The target is an NADH-ubiquinone oxidoreductase complex 1/LYR family protein from leotiomyceta.

Target sequence: MTTPQLRHQVIQIYKELLFLGREYPLGYQFFRERLHRAFASQAHVTDEAKIVDGIRRAEYVKKEIEAL

Starting antibody Fv, numbered sequentially along each chain: VH: EVQLLESGGGLVQPGGSLRLSCAASGFTFSDYDMSWVRQAPGKGLEWVSSISDGGQSSPYADSVKGRFTISRDNSKNTLYLQMNSLRAEDTAVYYCAREKLDEGTLGWYMDVWGQGTTVTVSS VL: QAVLTQPASLSASPGASASLTCTLRSGIDVSYYAIYWYQQKPGSPPQYLLRYFSDSNKQQGSGVPSRFSGSKDASANAGILLISGLQSEDEADYYCMINNILEDVFGGGTKLTVL

Folding the sequences together gives this model.
């Protein structure tokens, strides 16, 4: 997978987590703010290993939210 | 140098209230999330609450929901914990901590801790 | 069931190594978490030591000696703090922590005695 394809994948996971976070009762704004800052910090990351690690973390967070 | 300095602890009766403060210096306070972590005598660390850098929202541990309110005043570089309806199990040292974004893992951790302030809830 | 489980105590001799475990509850996979470690000496606040996600993604806290290191044991579903070349000042309580964006969860702590 190319670096642009990995970056697109990060953006897609971010959007999915924001949508799922709307279901979170008391923590949605805090969750959204943290998620936004975490993914904004990745905008300048070009190291593919770190991008892949970020995707792994985000996919796991998505699974945790979906299991609620 | 980065410093966090808690105050406002003391002896209080069950059902009473206290307000803790944490004075921050040596960094741009408004850039950081903050948290309170407590430690009962002889026990481990228990996260109490965190607050976003702008102060808009805050999660709480189930043990304190509805009784404690975290807040911050970014113009005064101060974090607060309003504790109401205090119980004996709230007896602990209360630490103020700065939460830093871990860009390598997209998580947060406490990189700076205060010295703590002691709250004793006793009849 | 506790989210993170640490043994209550551990003893080791000066100059030896200590391996402190932090076991995640069944249903929580250690391979997806960064494990953050904190040291607390008697009468003092906790201090950040390090965190470990993988060999290519780890972080040492400022001023923390290189004899402190992290790892994971996937078969035990555990994070590990390794302290080599033990010194008397390493006698302390050690806490692991994970963060799931909303909450910080600490283990119960391990008291390390150097004797």
């Amino acid at each position: 997978m190319t670096t642009p394809q990995l970056r697109h994948q990060v953006i897609q996971i971010y959007k999915e987590l924001l949508f799922l976070g709307r279901e979170y009762p008391l923590g949605y704004q805090f969750f959204r703010e943290r998620l936004h800052r975490a993914f904004a910090s990745q905008a300048h990351v070009t190291d593919e290993a770190k991008i892949v690690d970020g995707i792994r973390r985000a996919e796991y967070v998505k699974k945790e939210i979906e299991a609620l | 140098e980065v410093q966090l300095l808690e105050s406002g602890g003391g002896l209080v009766q069950p059902g009473g209230s206290l307000r803790l403060s944490c004075a921050a210096s040596g960094f741009t306070f408004s850039d950081y999330d903050m948290s309170w972590v407590r430690q009962a005598p002889g026990k481990g660390l228990e996260w109490v609450s965190s607050i976003s850098d702008g102060g808009q929202s805050s999660p709480y541990a189930d043990s304190v929901k509805g009784r404690f309110t975290i807040s911050r005043d970014n113009s005064k570089n101060t974090l607060y914990l309003q504790m109401n309806s205090l119980r004996a199990e709230d007896t602990a040292v209360y630490y103020c901590a700065r939460e830093k974004l871990d860009e390598g893992t997209l998580g947060w951790y406490m990189d700076v801790w205060g010295q703590g302030t002691t709250v004793t809830v006793s009849s | 069931q506790a989210v993170l489980t640490q043994p209550a105590s551990l003893s080791a001799s000066p100059g030896a190594s200590a391996s402190l475990t932090c076991t995640l509850r069944s249903g929580i996979d250690v391979s997806y978490y960064a494990i953050y470690w904190y040291q607390q000496k008697p009468g003092s606040p906790p201090q950040y030591l390090l965190r470990y996600f993988s060999d290519s993604n780890k972080q040492q806290g400022s001023g923390v000696p290189s004899r402190f290191s992290g790892s994971k044991d996937a078969s035990a579903n555990a994070g590990i703090l390794l302290i080599s070349g033990l010194q008397s000042e390493d006698e302390a309580d050690y806490y692991c922590m994970i963060n799931n964006i909303l909450e910080d969860v600490f283990g119960g702590g391990t008291k390390l005695t150097v004797l």

All structures and binding outcomes here are computed predictions, not laboratory measurements.

## Light Y32I

Q: Light Tyr32, in CDR-L1, rests against target Arg56 and Tyr60. What does Y32I do?

A: Predicted affinity falls, and the starting design remains the current lead. No reliable pose emerges, but isoleucine may lack the broad face these neighbours need.

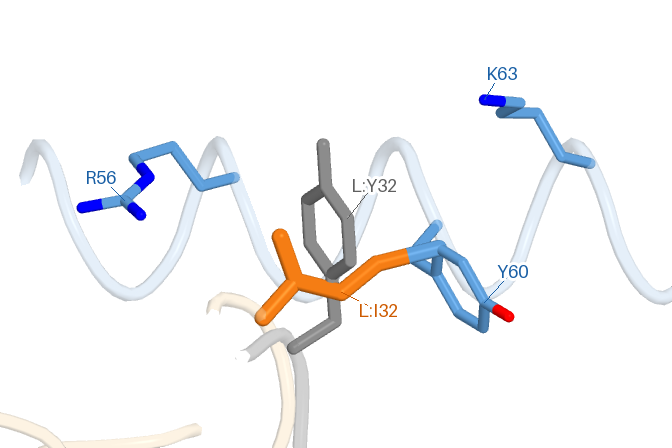
Light Y32I with target Arg56, Tyr60 and Lys63 (old side chain gray, new orange, target blue). Dashes in these pictures mark polar contacts in a single prediction; the text goes by what most predictions agree on, which may be fewer bonds.

## Heavy S52K and Q56E

Q: In CDR-H2, heavy Ser52 touches target Phe30 and hydrogen-bonds to Glu33, while heavy Gln56 meets target Gln29. How do S52K and Q56E fare together?

A: The variant is a poorer predicted binder. Its placement is uncertain, and neither mutation can be blamed alone.

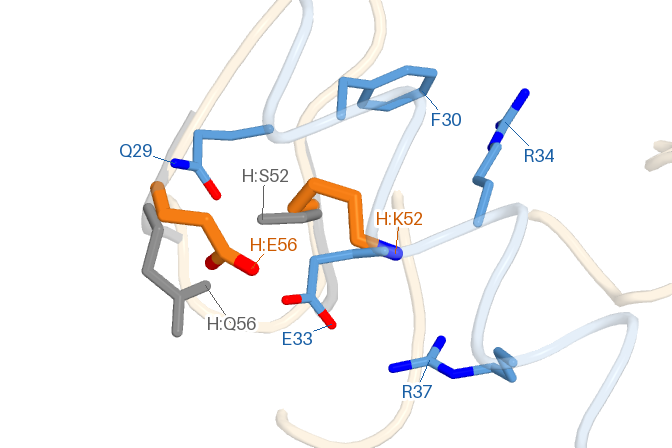
Heavy S52K and Q56E with target Gln29, Phe30 and Glu33.

## Light D29E

Q: Light Asp29, in CDR-L1, lies against target Tyr60 and makes a backbone hydrogen bond with it. Does D29E matter?

A: Predicted affinity is essentially unchanged, so the current lead stays. The packing goes, but the backbone bond survives, probably because it depends little on side-chain length.

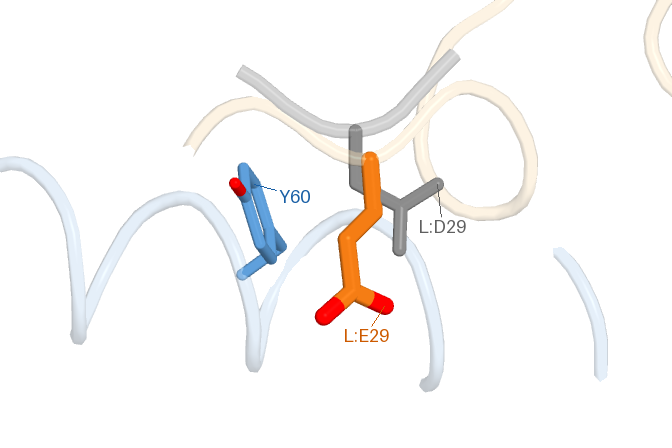
Light D29E beside target Tyr60.

## Heavy E99Y

Q: Heavy Glu99, in CDR-H3, forms a salt bridge with target Arg34. What follows from E99Y?

A: It is predicted to weaken binding. The new contacts are unresolved, but losing the charge pair is the likely cause.

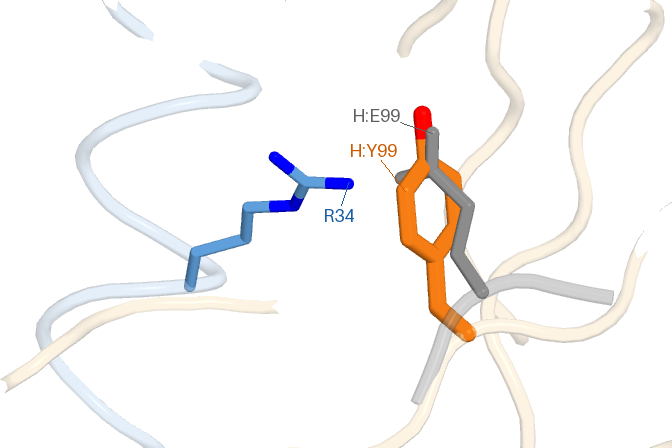
Heavy E99Y beside target Arg34.

## Heavy L101N

Q: Heavy Leu101, in CDR-H3, sits against target Ala38. How does L101N compare?

A: Predicted affinity rises, making this the current lead. Heavy Asn101 hydrogen-bonds to target Ser41, suggesting that a polar group suits this spot. Other contacts shift too: heavy Asp53 meets target Arg37, while heavy Glu103 loses its backbone bond to target Gln42.

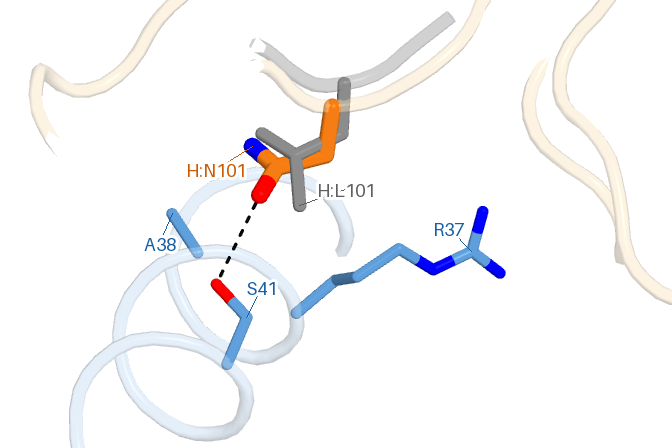
Heavy L101N with target Arg37, Ala38 and Ser41.

## Light Y33R

Q: Light Tyr33, in CDR-L1, leans on target Arg57 and Tyr60. What happens with Y33R?

A: Predicted affinity falls sharply, with no dependable pose. Replacing a ring with a positive charge beside target Arg57 may both cost packing and add repulsion.

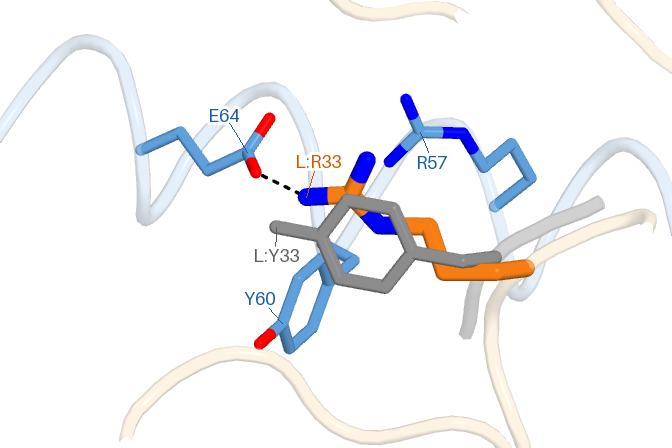
Light Y33R with target Arg57, Tyr60 and Glu64.

## Heavy Q56K

Q: Heavy Gln56 now both touches and hydrogen-bonds to target Gln29. What does Q56K bring?

A: The variant is a better predicted binder and becomes the current lead. Heavy Lys56 only grazes target Gln29 and Glu33, so direct contacts explain little. The gain may be electrostatic: lysine adds positive charge near target Glu33, and the acidic heavy Asp53 no longer sits close to that glutamate.

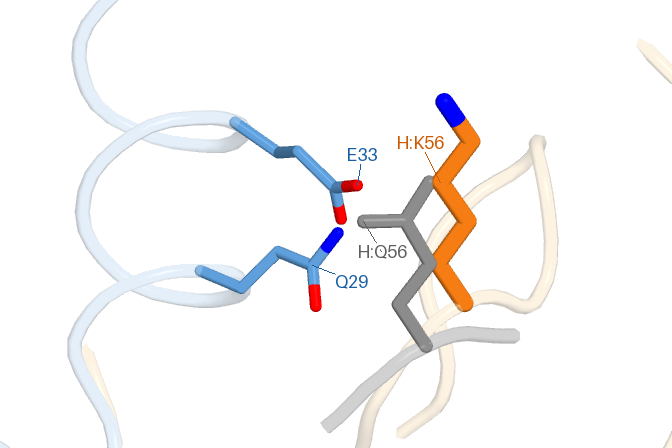
Heavy Q56K with target Gln29 and Glu33.

## Heavy D33Y and light S54N

Q: Heavy Asp33, in CDR-H1, forms salt bridges with target Arg34 and Arg37. Light Ser54, in CDR-L2, hydrogen-bonds to target Asp53. What do D33Y and S54N do?

A: Together they are predicted to weaken binding. Light Asn54 keeps the hydrogen bond, while heavy Tyr33 contacts target Phe30, Arg34 and Arg37 and bonds to the Glu33 backbone. These contacts may not repay the lost salt bridges, though neither mutation is tested alone.

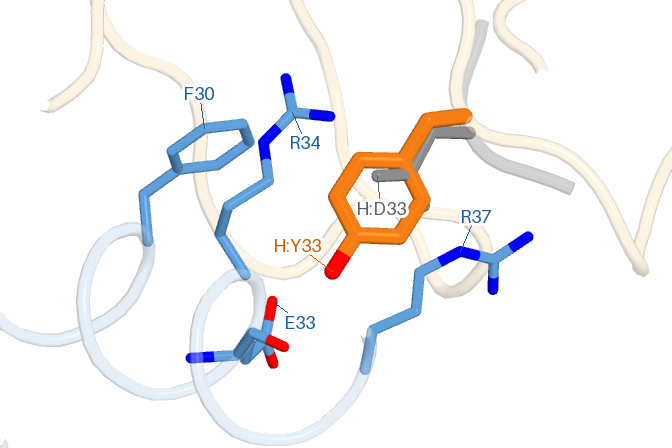
Heavy D33Y with target Phe30, Glu33, Arg34 and Arg37.

## Light Y32R and L102S

Q: Light Tyr32 contacts target Arg56 and Tyr60, and light Leu102, in CDR-L3, nestles against target Phe30 and Phe31. What about Y32R with L102S?

A: A much weaker binder is expected, and it cannot be placed reliably. Both mutations remove nonpolar surface, so either could contribute.

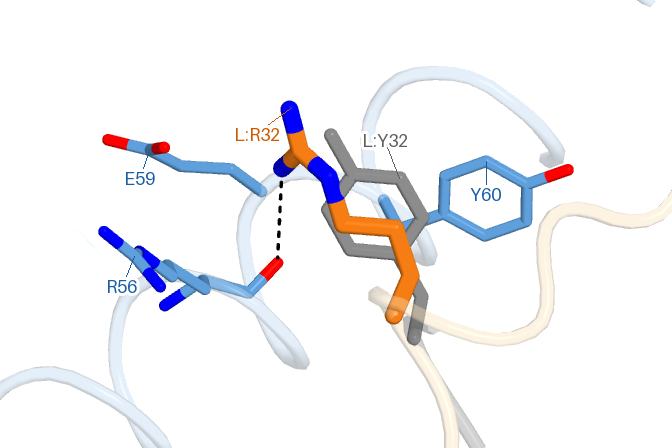
Light Y32R with target Arg56, Glu59 and Tyr60.

## Light Y33W and L102F

Q: Light Tyr33 touches target Arg57 and Tyr60 and now hydrogen-bonds to Glu64. Light Leu102 meets target Phe30 and Phe31. How do Y33W and L102F fare?

A: Predicted affinity falls steeply. The geometry is uncertain, but one or both larger side chains may crowd the interface.

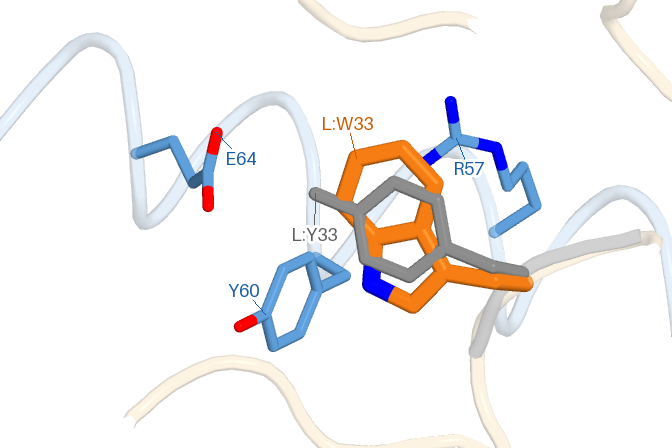
Light Y33W with target Arg57, Tyr60 and Glu64.

## Heavy E103K and G104Q

Q: In CDR-H3, heavy Glu103 brushes target Ser41 and Val45, and heavy Gly104 skims target Gln42, Lys50 and Gly54. What comes of E103K with G104Q?

A: This is a far poorer predicted binder, without a trustworthy pose. The faint original contacts do not explain it; charge reversal or lost glycine flexibility might.

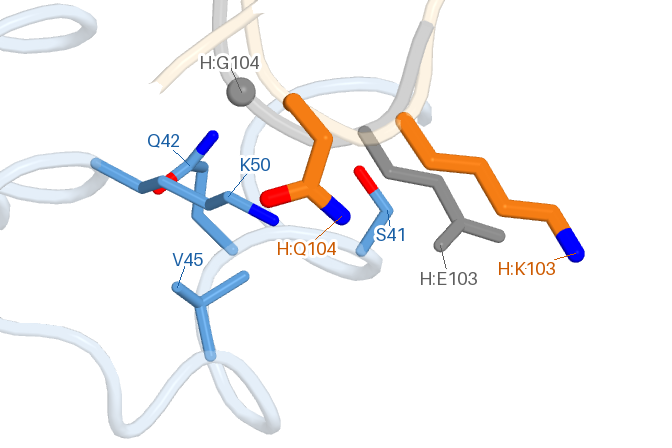
Heavy E103K and G104Q with target Ser41, Gln42, Val45 and Lys50.

## Light S56T and N57D

Q: In CDR-L2, light Ser56 just reaches target Ala49, Lys50 and Asp53, while light Asn57 rests on the latter two. What do S56T and N57D change?

A: They are predicted to weaken binding greatly. No clear structure results, though repulsion between light Asp57 and target Asp53 is one possible cause.

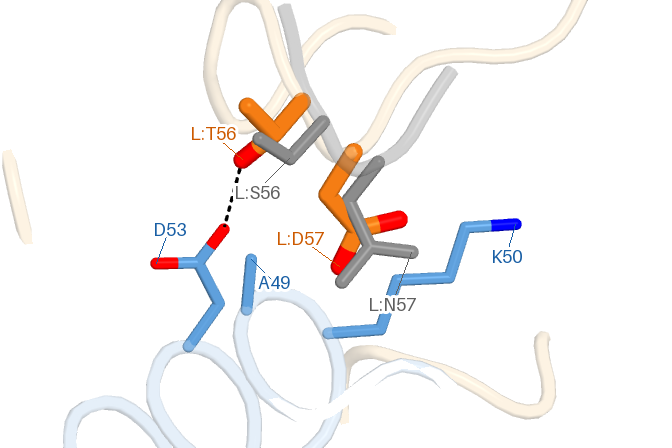
Light S56T and N57D with target Ala49, Lys50 and Asp53.

## Heavy T105L and light S31G

Q: Heavy Thr105, in CDR-H3, meets target Arg57 through packing and a backbone hydrogen bond. Light Ser31, in CDR-L1, has a backbone bond to target Arg56. What follows from T105L with S31G?

A: Predicted affinity rises sharply, and both mutations join the current lead. Heavy Leu105 keeps the backbone bond and lies against target Asp53, while light Gly31 makes no lasting contact. Heavy Leu106 trades target Arg57 for Tyr14. A better-seated CDR-H3 may be responsible, but the mutations' effects cannot be separated.

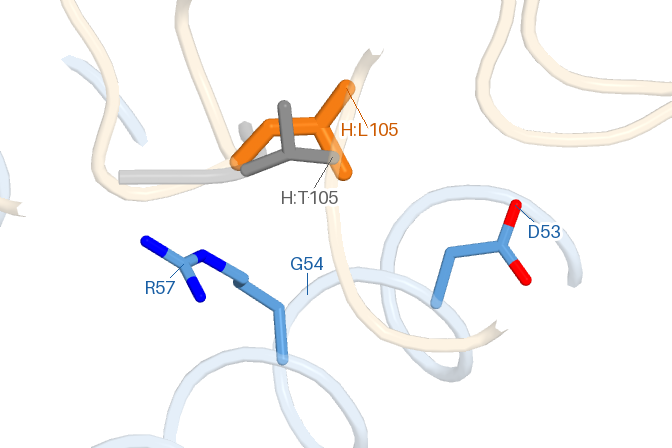
Heavy T105L with target Asp53, Gly54 and Arg57.

## Heavy S52R

Q: Heavy Ser52 still touches target Phe30 and hydrogen-bonds to Glu33. What does S52R do?

A: The variant is expected to be a much weaker binder. Heavy Arg52 gains a salt bridge to target Glu33 but approaches the positive Arg34 and Arg37, and heavy Ser57 loses its bond to the target Phe30 backbone. Repulsion and bulk probably outweigh the new bridge.

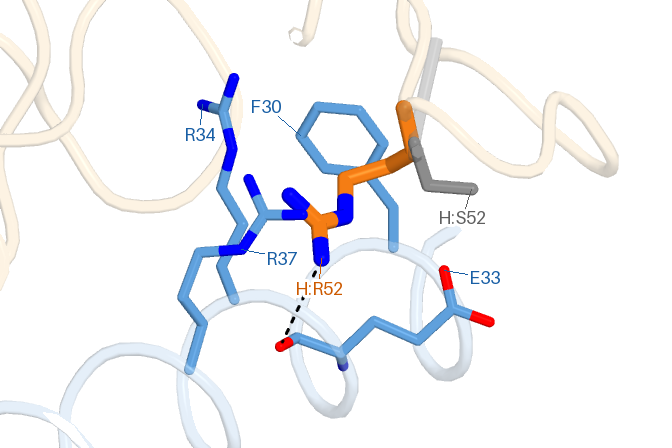
Heavy S52R with target Phe30, Glu33, Arg34 and Arg37.

## Heavy G104H and L106F

Q: Heavy Gly104 grazes target Gln42, Val45 and Gly54, and heavy Leu106 contacts target Tyr14 and Ala58. How do G104H and L106F compare?

A: Predicted affinity falls a long way. Heavy His104 reaches target Gln42, Val45 and Lys50, and heavy Phe106 meets target Leu35, Ala38, Arg57 and Ala58. However, heavy Trp108, light Tyr32 and light Tyr33 lose contacts, suggesting that the added bulk disturbs the wider fit.

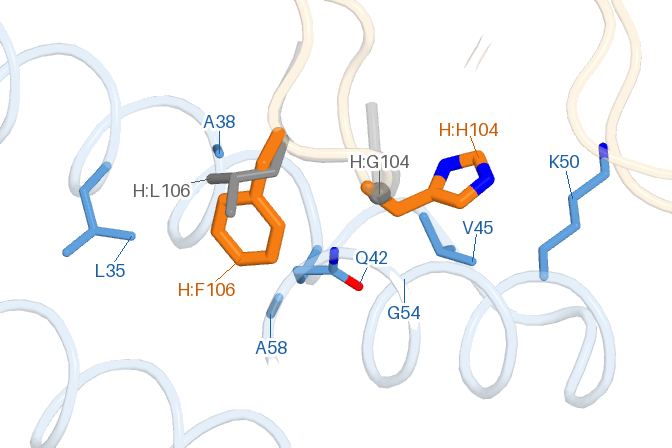
Heavy G104H and L106F with target Leu35, Ala38, Gln42, Val45, Lys50 and Ala58.

## Heavy S52Y

Q: What if S52Y puts an uncharged ring where heavy Ser52 meets target Phe30 and Glu33?

A: The result is a poorer predicted binder. Heavy Tyr52 touches both residues but hydrogen-bonds to target Gln29 instead of Glu33. Alongside the lysine and arginine variants, this suggests a preference for a small side chain.

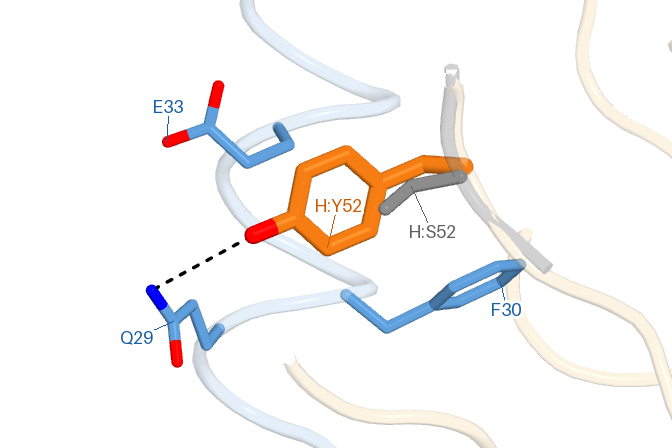
Heavy S52Y with target Gln29, Phe30 and Glu33.

## What the predictions favor

The best design carries heavy Q56K, L101N and T105L with light S31G, and is a far better predicted binder than the start.

Its sequence: VH: EVQLLESGGGLVQPGGSLRLSCAASGFTFSDYDMSWVRQAPGKGLEWVSSISDGGKSSPYADSVKGRFTISRDNSKNTLYLQMNSLRAEDTAVYYCAREKNDEGLLGWYMDVWGQGTTVTVSS VL: QAVLTQPASLSASPGASASLTCTLRSGIDVGYYAIYWYQQKPGSPPQYLLRYFSDSNKQQGSGVPSRFSGSKDASANAGILLISGLQSEDEADYYCMINNILEDVFGGGTKLTVL

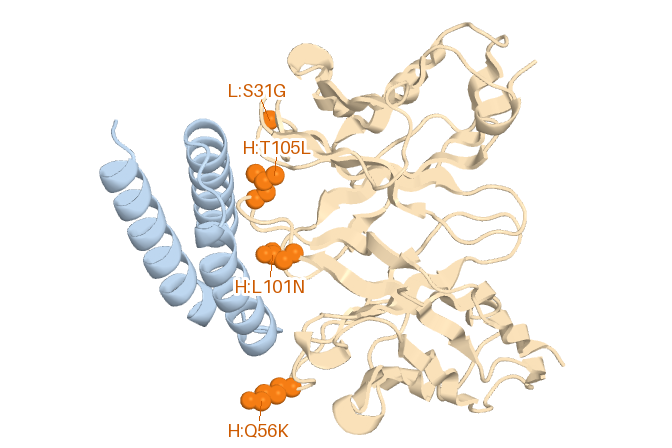
The final complex, with the target pale blue, the binder pale orange and side chains that differ from the start as orange spheres.

The predictions favor acids at heavy 33, 53 and 99, facing target Arg34 and Arg37, and tyrosines at light 32 and 33, against target Tyr60. Aliphatic light Ile101 and Leu102 cover the patch around target Phe30 and Phe31. Near target Glu33, a small hydrogen-bonding residue suits heavy 52, and lysine suits heavy 56. Heavy CDR-H3 does best with polar Asn101, compact Gly104 and leucines at 105 and 106, although the evidence for those last three comes from paired mutations.

The same predictions argue against losing the salt bridges or tyrosine rings, enlarging heavy 52, or adding bulk at heavy 104 and 106 together. Like charges beside the target's arginines or its Asp53 also appear best avoided.